# Substitutions in a minibinder against a CBS domain-containing protein

Target, a CBS domain-containing protein: MKQRVPVSQIMSKELVTLTPTQSLYEAERLFKKHNIRHIPVVEGDKLIGIVSYSDLLRISFADMTDGEEEVTSVVYDMYTIPQIMAKTPLTVSADTSIKEVAEILADQSFHSIPVVDNGRLVGLVTTTDLIKYLLEQY

Starting minibinder: SRELEEIRRGTRRVREQLKVLVRKLIRATAGERPAVAAEIRTAQPQIQTTVDELQRRVAAQAGDRENAAAYAELNTQLTVVALLANYLLGKVN

Folding the sequences together gives this model.
Amino acid sequence: MKQRVPVSQIMSKELVTLTPTQSLYEAERLFKKHNIRHIPVVEGDKLIGIVSYSDLLRISFADMTDGEEEVTSVVYDMYTIPQIMAKTPLTVSADTSIKEVAEILADQSFHSIPVVDNGRLVGLVTTTDLIKYLLEQY
Amino acid sequence: SRELEEIRRGTRRVREQLKVLVRKLIRATAGERPAVAAEIRTAQPQIQTTVDELQRRVAAQAGDRENAAAYAELNTQLTVVALLANYLLGKVN
Repeated sequence: MKQRVPVSQIMSKELVTLTPTQSLYEAERLFKKHNIRHIPVVEGDKLIGIVSYSDLLRISFADMTDGEEEVTSVVYDMYTIPQIMAKTPLTVSADTSIKEVAEILADQSFHSIPVVDNGRLVGLVTTTDLIKYLLEQY
Repeated sequence: SRELEEIRRGTRRVREQLKVLVRKLIRATAGERPAVAAEIRTAQPQIQTTVDELQRRVAAQAGDRENAAAYAELNTQLTVVALLANYLLGKVN
């Protein structure tokens, strides 16, 4: 029989987060600095949303030729984090099993899930975290 | 689908037009600014009409579940175009 393992054992606990008053420039800087694709948005420790790097790319002109840093700068000035974030992200609790998390990620085609305790952000679990855990079992 | 590709092409064209206008305004000298401002004033309503038409076509595809994510992305890009075009108009008025 396989032992039930809670997601808290594999989740990322050193979280990179954004606040709603931070700029899209800071969000882009954090995505690049940490080489990550999703950043939870918090007020204090309360999870209020999640921003993906693709959310920034969606509003940017970076997908066009000729390097469009100038245009993207203007776009970033027009928007706030709350305007681009997903406001009701799917979450799990810290005691949710790795199996349950894997089922959710597989079914929903998500790449990460915030881990909350009574609305408080306590971690982030990614498909990479799950793959690393599975590889450790061999 | 054919409609998705047509909307993609139209979206790309209007985004390119807007990109050119933004860069012109950022880079304009004092002598060039009145001409760039006139160009923006002329273009903004035409861009808005194009965005409105493309977004109407996106909305008409609400039943295409297979491409729902692609249409949502295009709708977001079109919203950015409209907002940025209006922002430029405000800067030159």

All structures and binding outcomes were predicted computationally, and none was measured.

## 1. Q77D

Variant Q77D behaved in the prediction as a severely compromised binder. Q77, on binder helix 3, had only grazed target D63, and with aspartate no reliable complex was obtained. A new negative charge near an acidic target residue may have been unfavorable.

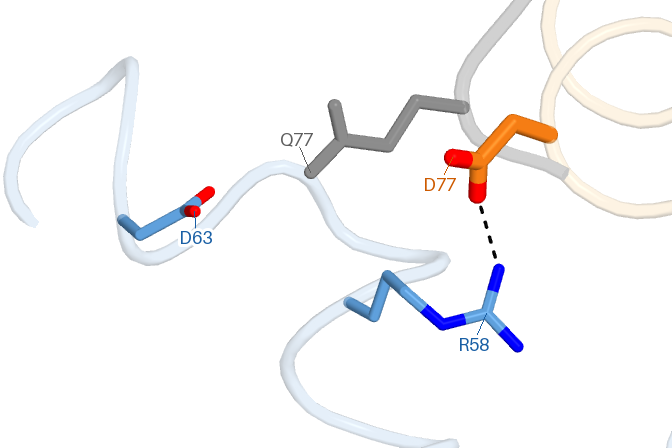
Q77D near target R58 and D63, with the old side chain gray, the new one orange and target residues blue. Here and below, any dashes link polar atoms that lie close in one sampled model; the text goes by what most predictions agree on, which may be fewer bonds.

## 2. E16R+V51I+L83D

Applied to the starting binder, E16R+V51I+L83D was predicted to be beneficial. On helix 3, L83 had rested against target Y79, and aspartate kept that contact while adding a hydrogen bond to the tyrosine. Position 16 on helix 1 lay against target M64 before and after, and position 51 on helix 2 had no consistent target contact. The hydrogen bond was a plausible contributor, but no substitution was isolated. All three entered the working design.

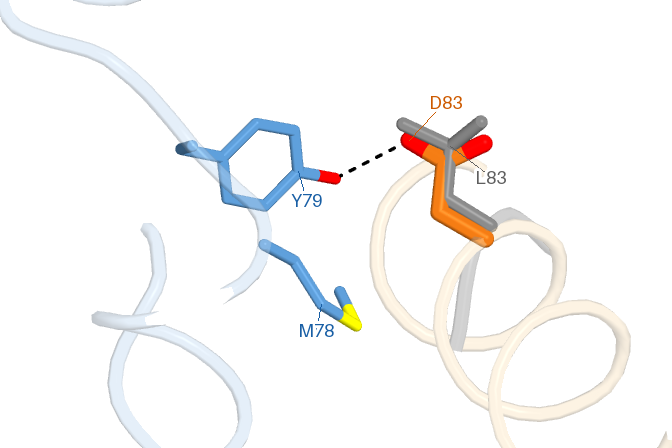
L83D with target M78 and Y79.

## 3. Q77D

With Q77D on the new working design, predicted binding deteriorated. Q77 had no consistent target contact here, whereas aspartate formed a salt bridge with target R58. However, binder T76 lost R58, binder R23 lost its salt bridge to target E70, and the hydrogen bond from binder R15 moved from the target's S60 backbone to that of R58. Binder E73 also came close to the like-charged target D55. These rearrangements apparently outweighed the new ion pair.

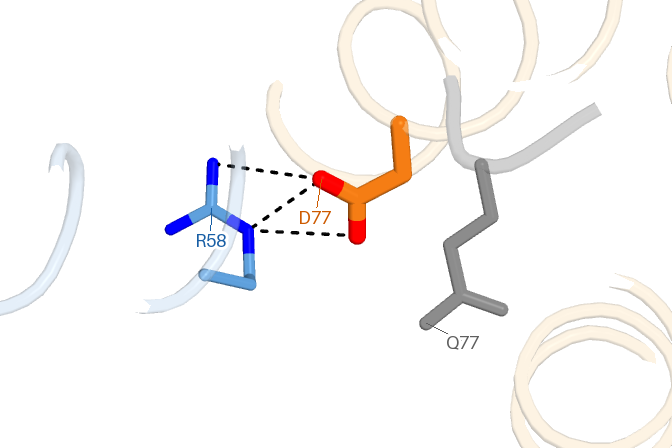
Q77D with target R58.

## 4. R23K+E73D+D83N

R23K+E73D+D83N sharply reduced predicted binding. R23 on binder helix 1 had formed salt bridges with target D66 and E70, E73 on helix 3 had paired with target R58, and D83 had hydrogen-bonded to target Y79. The variant gave no dependable pose. Though each substitution was conservative, together they altered reach or charge at separate polar contacts, and their effects could not be disentangled.

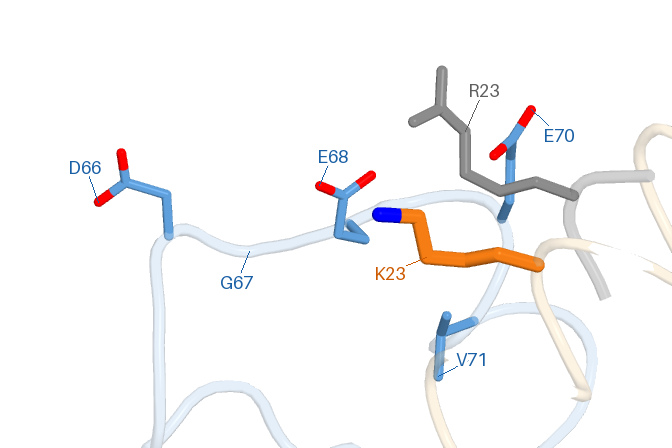
R23K with target D66, G67, E68, E70 and V71.

## 5. K19Y+R27K+D83K

Variant K19Y+R27K+D83K was modelled as a much poorer binder. On helix 1, tyrosine extended the contact of position 19 from target V71 to F61, M64 and E68, but K27 only brushed target E68, where R27 had paired with E70. Binder R23 also lost E70. K83 lay against target M78 and Y79 without the hydrogen bond. The added packing seemingly did not repay the polar losses.

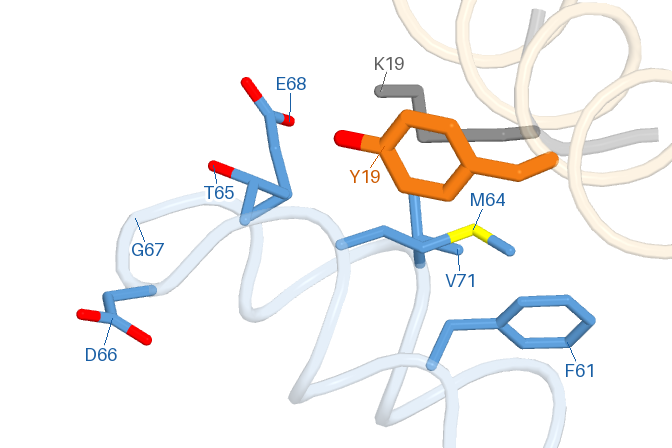
K19Y with target F61, M64, T65, D66, G67, E68 and V71.

## 6. V81I

V81I was predicted to be detrimental. Both residues at this helix 3 position made only marginal contact with target F61. Elsewhere, binder K19 gained F61 and target V75 passed from binder V80 to L84, while the salt bridge between binder R23 and target E70 disappeared. The extra methyl group may have shifted the helices without adding useful packing itself.

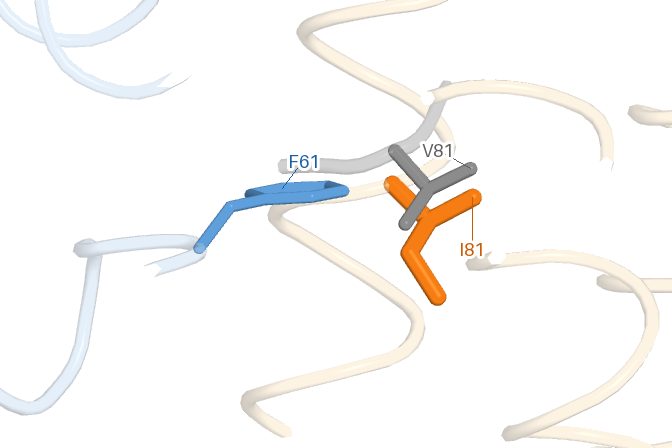
V81I with target F61.

## 7. D83Y

For D83Y, predicted binding deteriorated greatly. Tyrosine packed against target M78 and Y79 but did not reproduce the aspartate's hydrogen bond. Binder V80 also lost target Y79, and binder R15 lost its hydrogen bond to the target's S60 backbone. This single substitution suggested that the small carboxylate suited the site much better than a bulky ring.

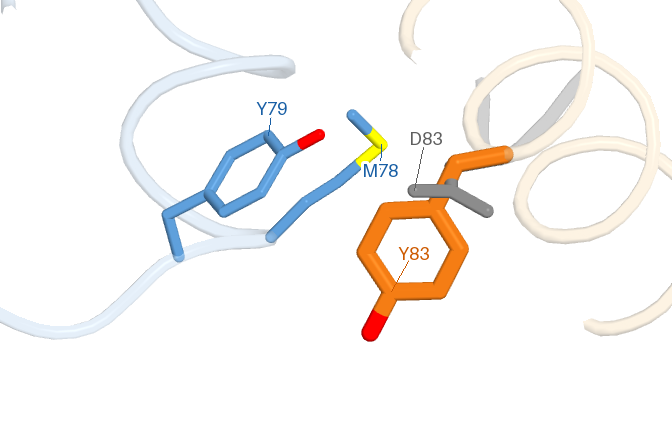
D83Y with target M78 and Y79.

## 8. I26K

I26K did essentially nothing to predicted binding. Isoleucine on helix 1 had leaned on target E70, whereas lysine hydrogen-bonded to target S73. One contact may have offset the other, and I26 was retained.

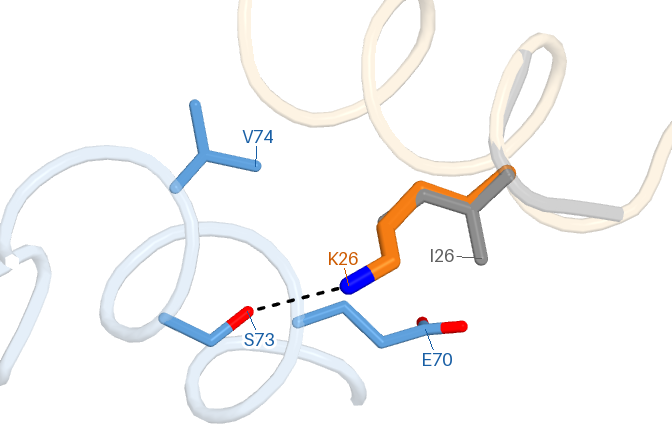
I26K with target E70, S73 and V74.

## 9. R23M+I26L+D83P

Variant R23M+I26L+D83P behaved as a far weaker binder in the model. M23 exchanged the salt bridges with target D66 and E70 for packing on E68 and V71, and L26 reached target V74 as well as E70. P83 still touched target Y79 but had no hydrogen bond, and the R15 hydrogen bond again moved from target S60 to R58. Lost polar contacts and proline's tendency to distort helices were both plausible causes.

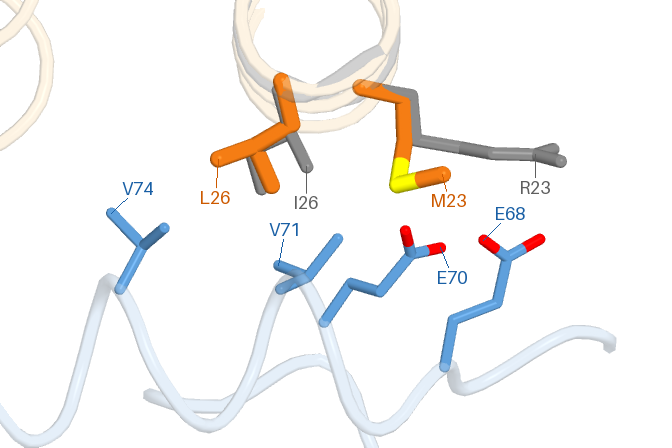
R23M and I26L with target E68, E70, V71 and V74, with the old binder laid onto the new pose.

## 10. R15I+K19N+Y87I

R15I+K19N+Y87I was predicted to be highly detrimental. R15 on helix 1 had engaged a target loop through a hydrogen bond to the S60 backbone, packing on F61 and a salt bridge with D63. K19 had touched target V71, and Y87 on helix 3 had covered target V74 and M78. No credible complex emerged. Isoleucine cannot supply arginine's polar interactions, and all three replacements were shorter, but none could be singled out.

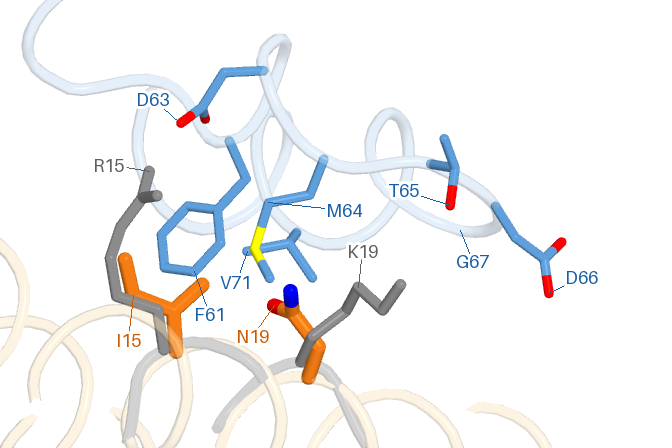
K19N and R15I with target F61, D63, M64, T65, D66, G67 and V71, with the variant laid onto the earlier design's pose.

## 11. R16A

With R16A, predicted binding held steady. Alanine gave up the arginine's contact with target M64, suggesting that this contact mattered little and that E16R was unlikely to explain the gain in variant 2. The working design kept R16.

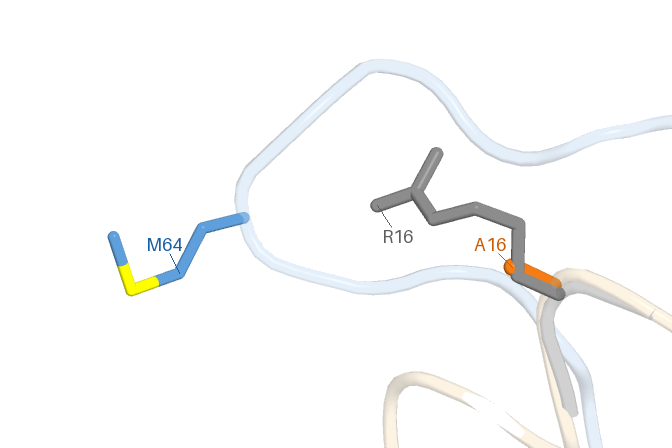
R16A with target M64.

## 12. T76N

T76N left predicted binding essentially unchanged and was not adopted. Asparagine, another small polar residue, packed against target R58 from helix 3 as threonine had. Binder V80 lost target V75 and Y79, perhaps offset by binder L84 gaining V75 and K19 gaining target G67.

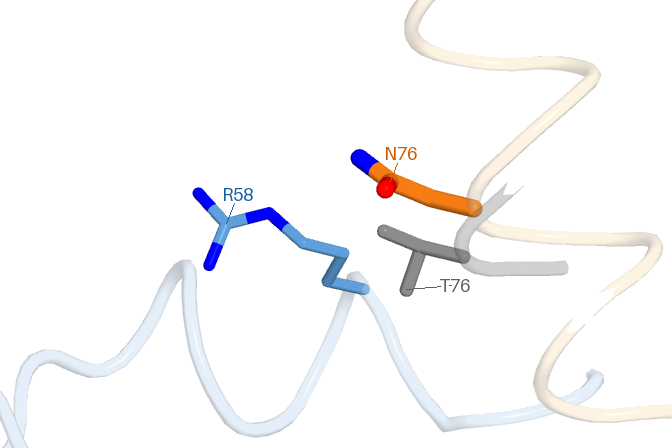
T76N with target R58.

## 13. T76D

Variant T76D was modelled as equivalent to the working design, which kept T76. Aspartate lay against target R58 without forming a salt bridge, so proximity to an opposite charge brought no evident benefit. Binder K19 gained a salt bridge with target E68 and L84 reached target V75, also without net effect.

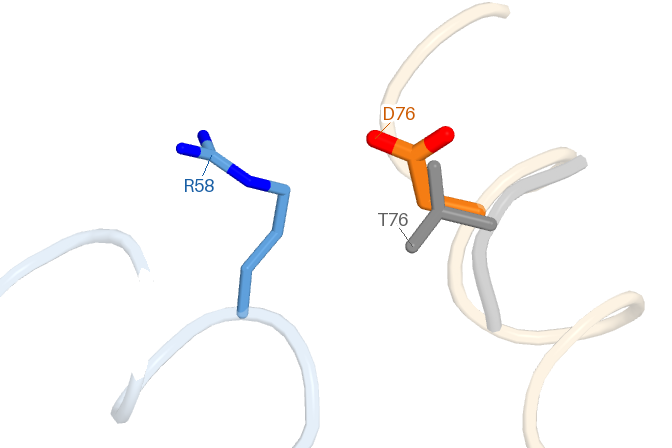
T76D with target R58.

## 14. R23D+V81A+L84F

R23D+V81A+L84F was predicted to be very damaging. R23 had paired with target D66 and E70, V81 had skimmed target F61, and L84 on helix 3 had nestled against target F61, V74 and M78. The variant could not be placed with confidence. Charge reversal beside an acidic patch could have caused repulsion, and phenylalanine could have crowded the leucine's site.

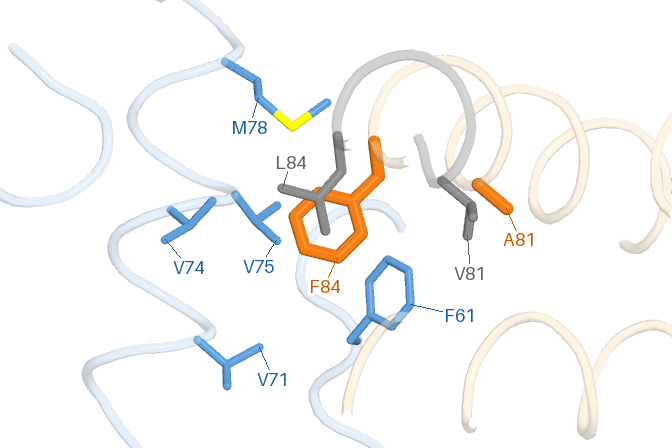
L84F and V81A with target F61, V71, V74, V75 and M78.

## 15. I40L

With I40L, predicted binding improved, and the variant became the working design. Neither residue at this helix 2 position made consistent target contact. Nevertheless, binder K19 gained target F61, R23 gained a hydrogen bond to the target's D66 backbone, and D83 gained target M78. The effect was presumably indirect, perhaps through better packing among the binder's helices.

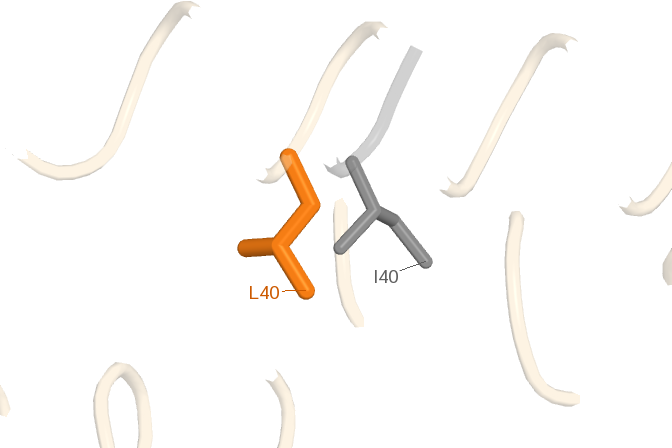
I40L, with no target residue close enough to be drawn.

## 16. E73L

E73L improved predicted binding and was carried forward. In the current working design, binder E73 scarcely reached target R58, whereas leucine packed against it. Arginine has an aliphatic stem, and covering it may have been worth more than a poorly engaged opposite charge. Leucine also removed a carboxylate that had approached target D55 in variant 3.

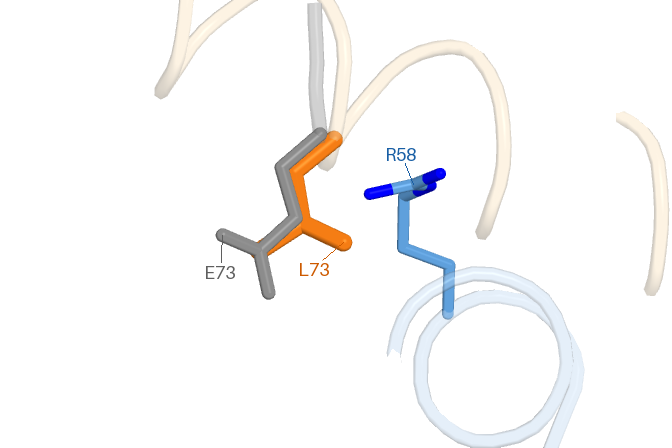
E73L with target R58.

## 17. I26V

Variant I26V was predicted to bind about as well as the working design and was not kept. The shorter valine only grazed target E70 and V74, against which isoleucine had packed. Together with I26K, this suggested a tolerant position.

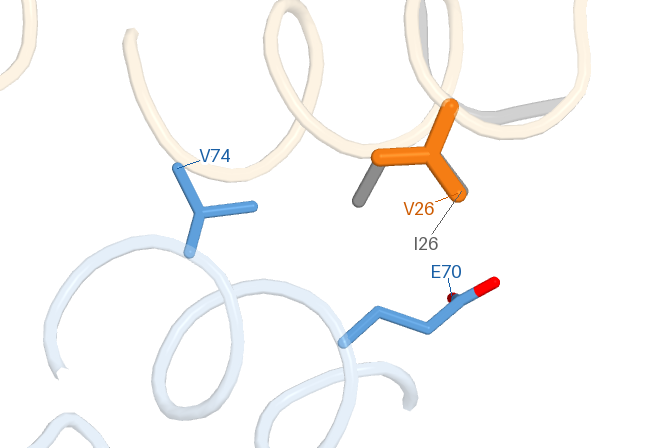
I26V with target E70 and V74.

## 18. R12W+I26V+T76N

R12W+I26V+T76N was predicted to be detrimental. On helix 1, tryptophan packed against target M64, which R12 had hardly touched, and V26 again drew back from target E70 and V74. N76 traded packing on target R58 for a hydrogen bond to its backbone. Binder V22 gained target V74, while V80 lost target V75. I26V and T76N had each been neutral alone, the latter on an earlier design, so either R12W or the combination could have been responsible.

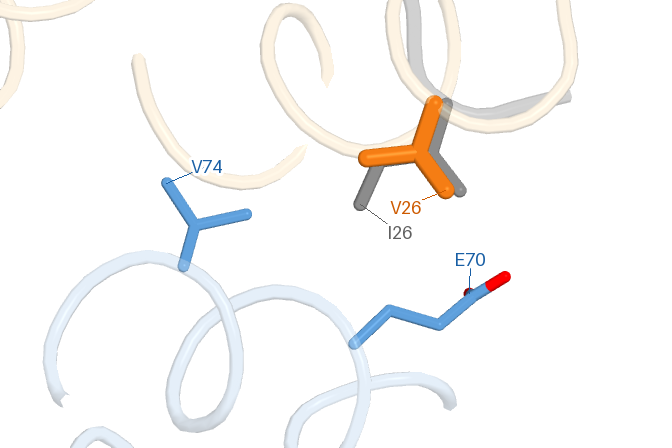
I26V with target E70 and V74.

## 19. A43R+V58I+T76N

For A43R+V58I+T76N, predicted binding deteriorated. Binder positions 43 and 58, on helix 2, had no consistent target contact before or after. N76 kept its packing on target R58 and added a backbone hydrogen bond, but binder L73 lost R58, K19 lost target F61 and V80 lost target V75. The asparagine may have competed with L73, or the helix 2 substitutions may have shifted the bundle.

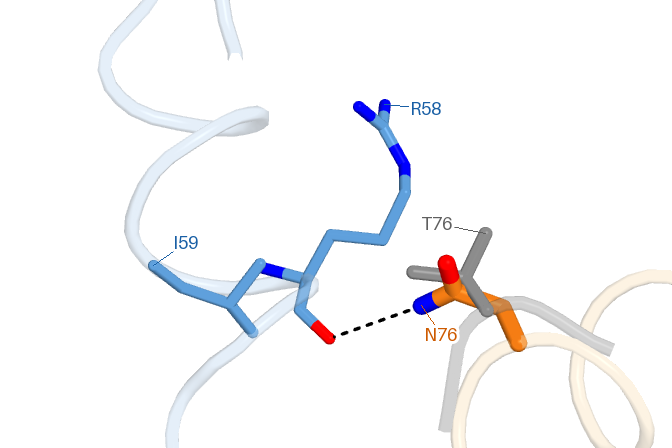
T76N with target R58 and I59.

## Final design and target preferences

The best design was variant 16, which carried E16R+I40L+V51I+E73L+L83D. It had a confidently modelled interface and was predicted to bind far better than the starting binder.

Final minibinder: SRELEEIRRGTRRVRRQLKVLVRKLIRATAGERPAVAAELRTAQPQIQTTIDELQRRVAAQAGDRENAAAYALLNTQLTVVADLANYLLGKVN

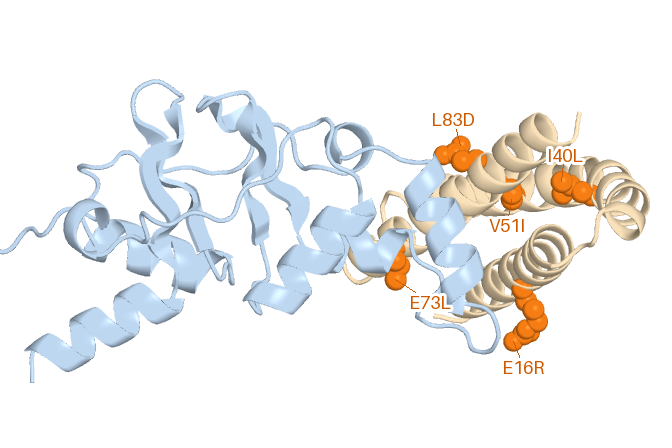
The final complex, with the target pale blue, the binder pale orange and side chains that differ from the start as orange spheres.

On binder helix 1, the predictions favored long, basic side chains facing the target's acidic loop and adjoining helix. R15 engaged target S60, F61, D63 and M64, while K19 packed on F61, M64 and V71 and hydrogen-bonded to the T65 and D66 backbone. R23 paired with target D66 and E70, and R27 with E70. Every variant replacing one of these residues fared much worse, although always with other substitutions present.

On helix 3, the predictions favored a largely hydrophobic face, with V80, L84 and Y87 covering the patch formed by target I59, F61, V74, V75, M78 and Y79. Leucine was preferred to glutamate at binder position 73, against target R58, and aspartate at position 83 supplied a hydrogen bond to target Y79. Leucine at position 40 helped without steady target contact.

Binder positions 16, 26 and 76 tolerated the single substitutions tried, though T76N appeared in both poorer combinations made after E73L. The predictions argued against aspartate at 77, isoleucine at 81 and tyrosine at 83, and generally against gaining a local contact at the expense of established salt bridges and hydrogen bonds.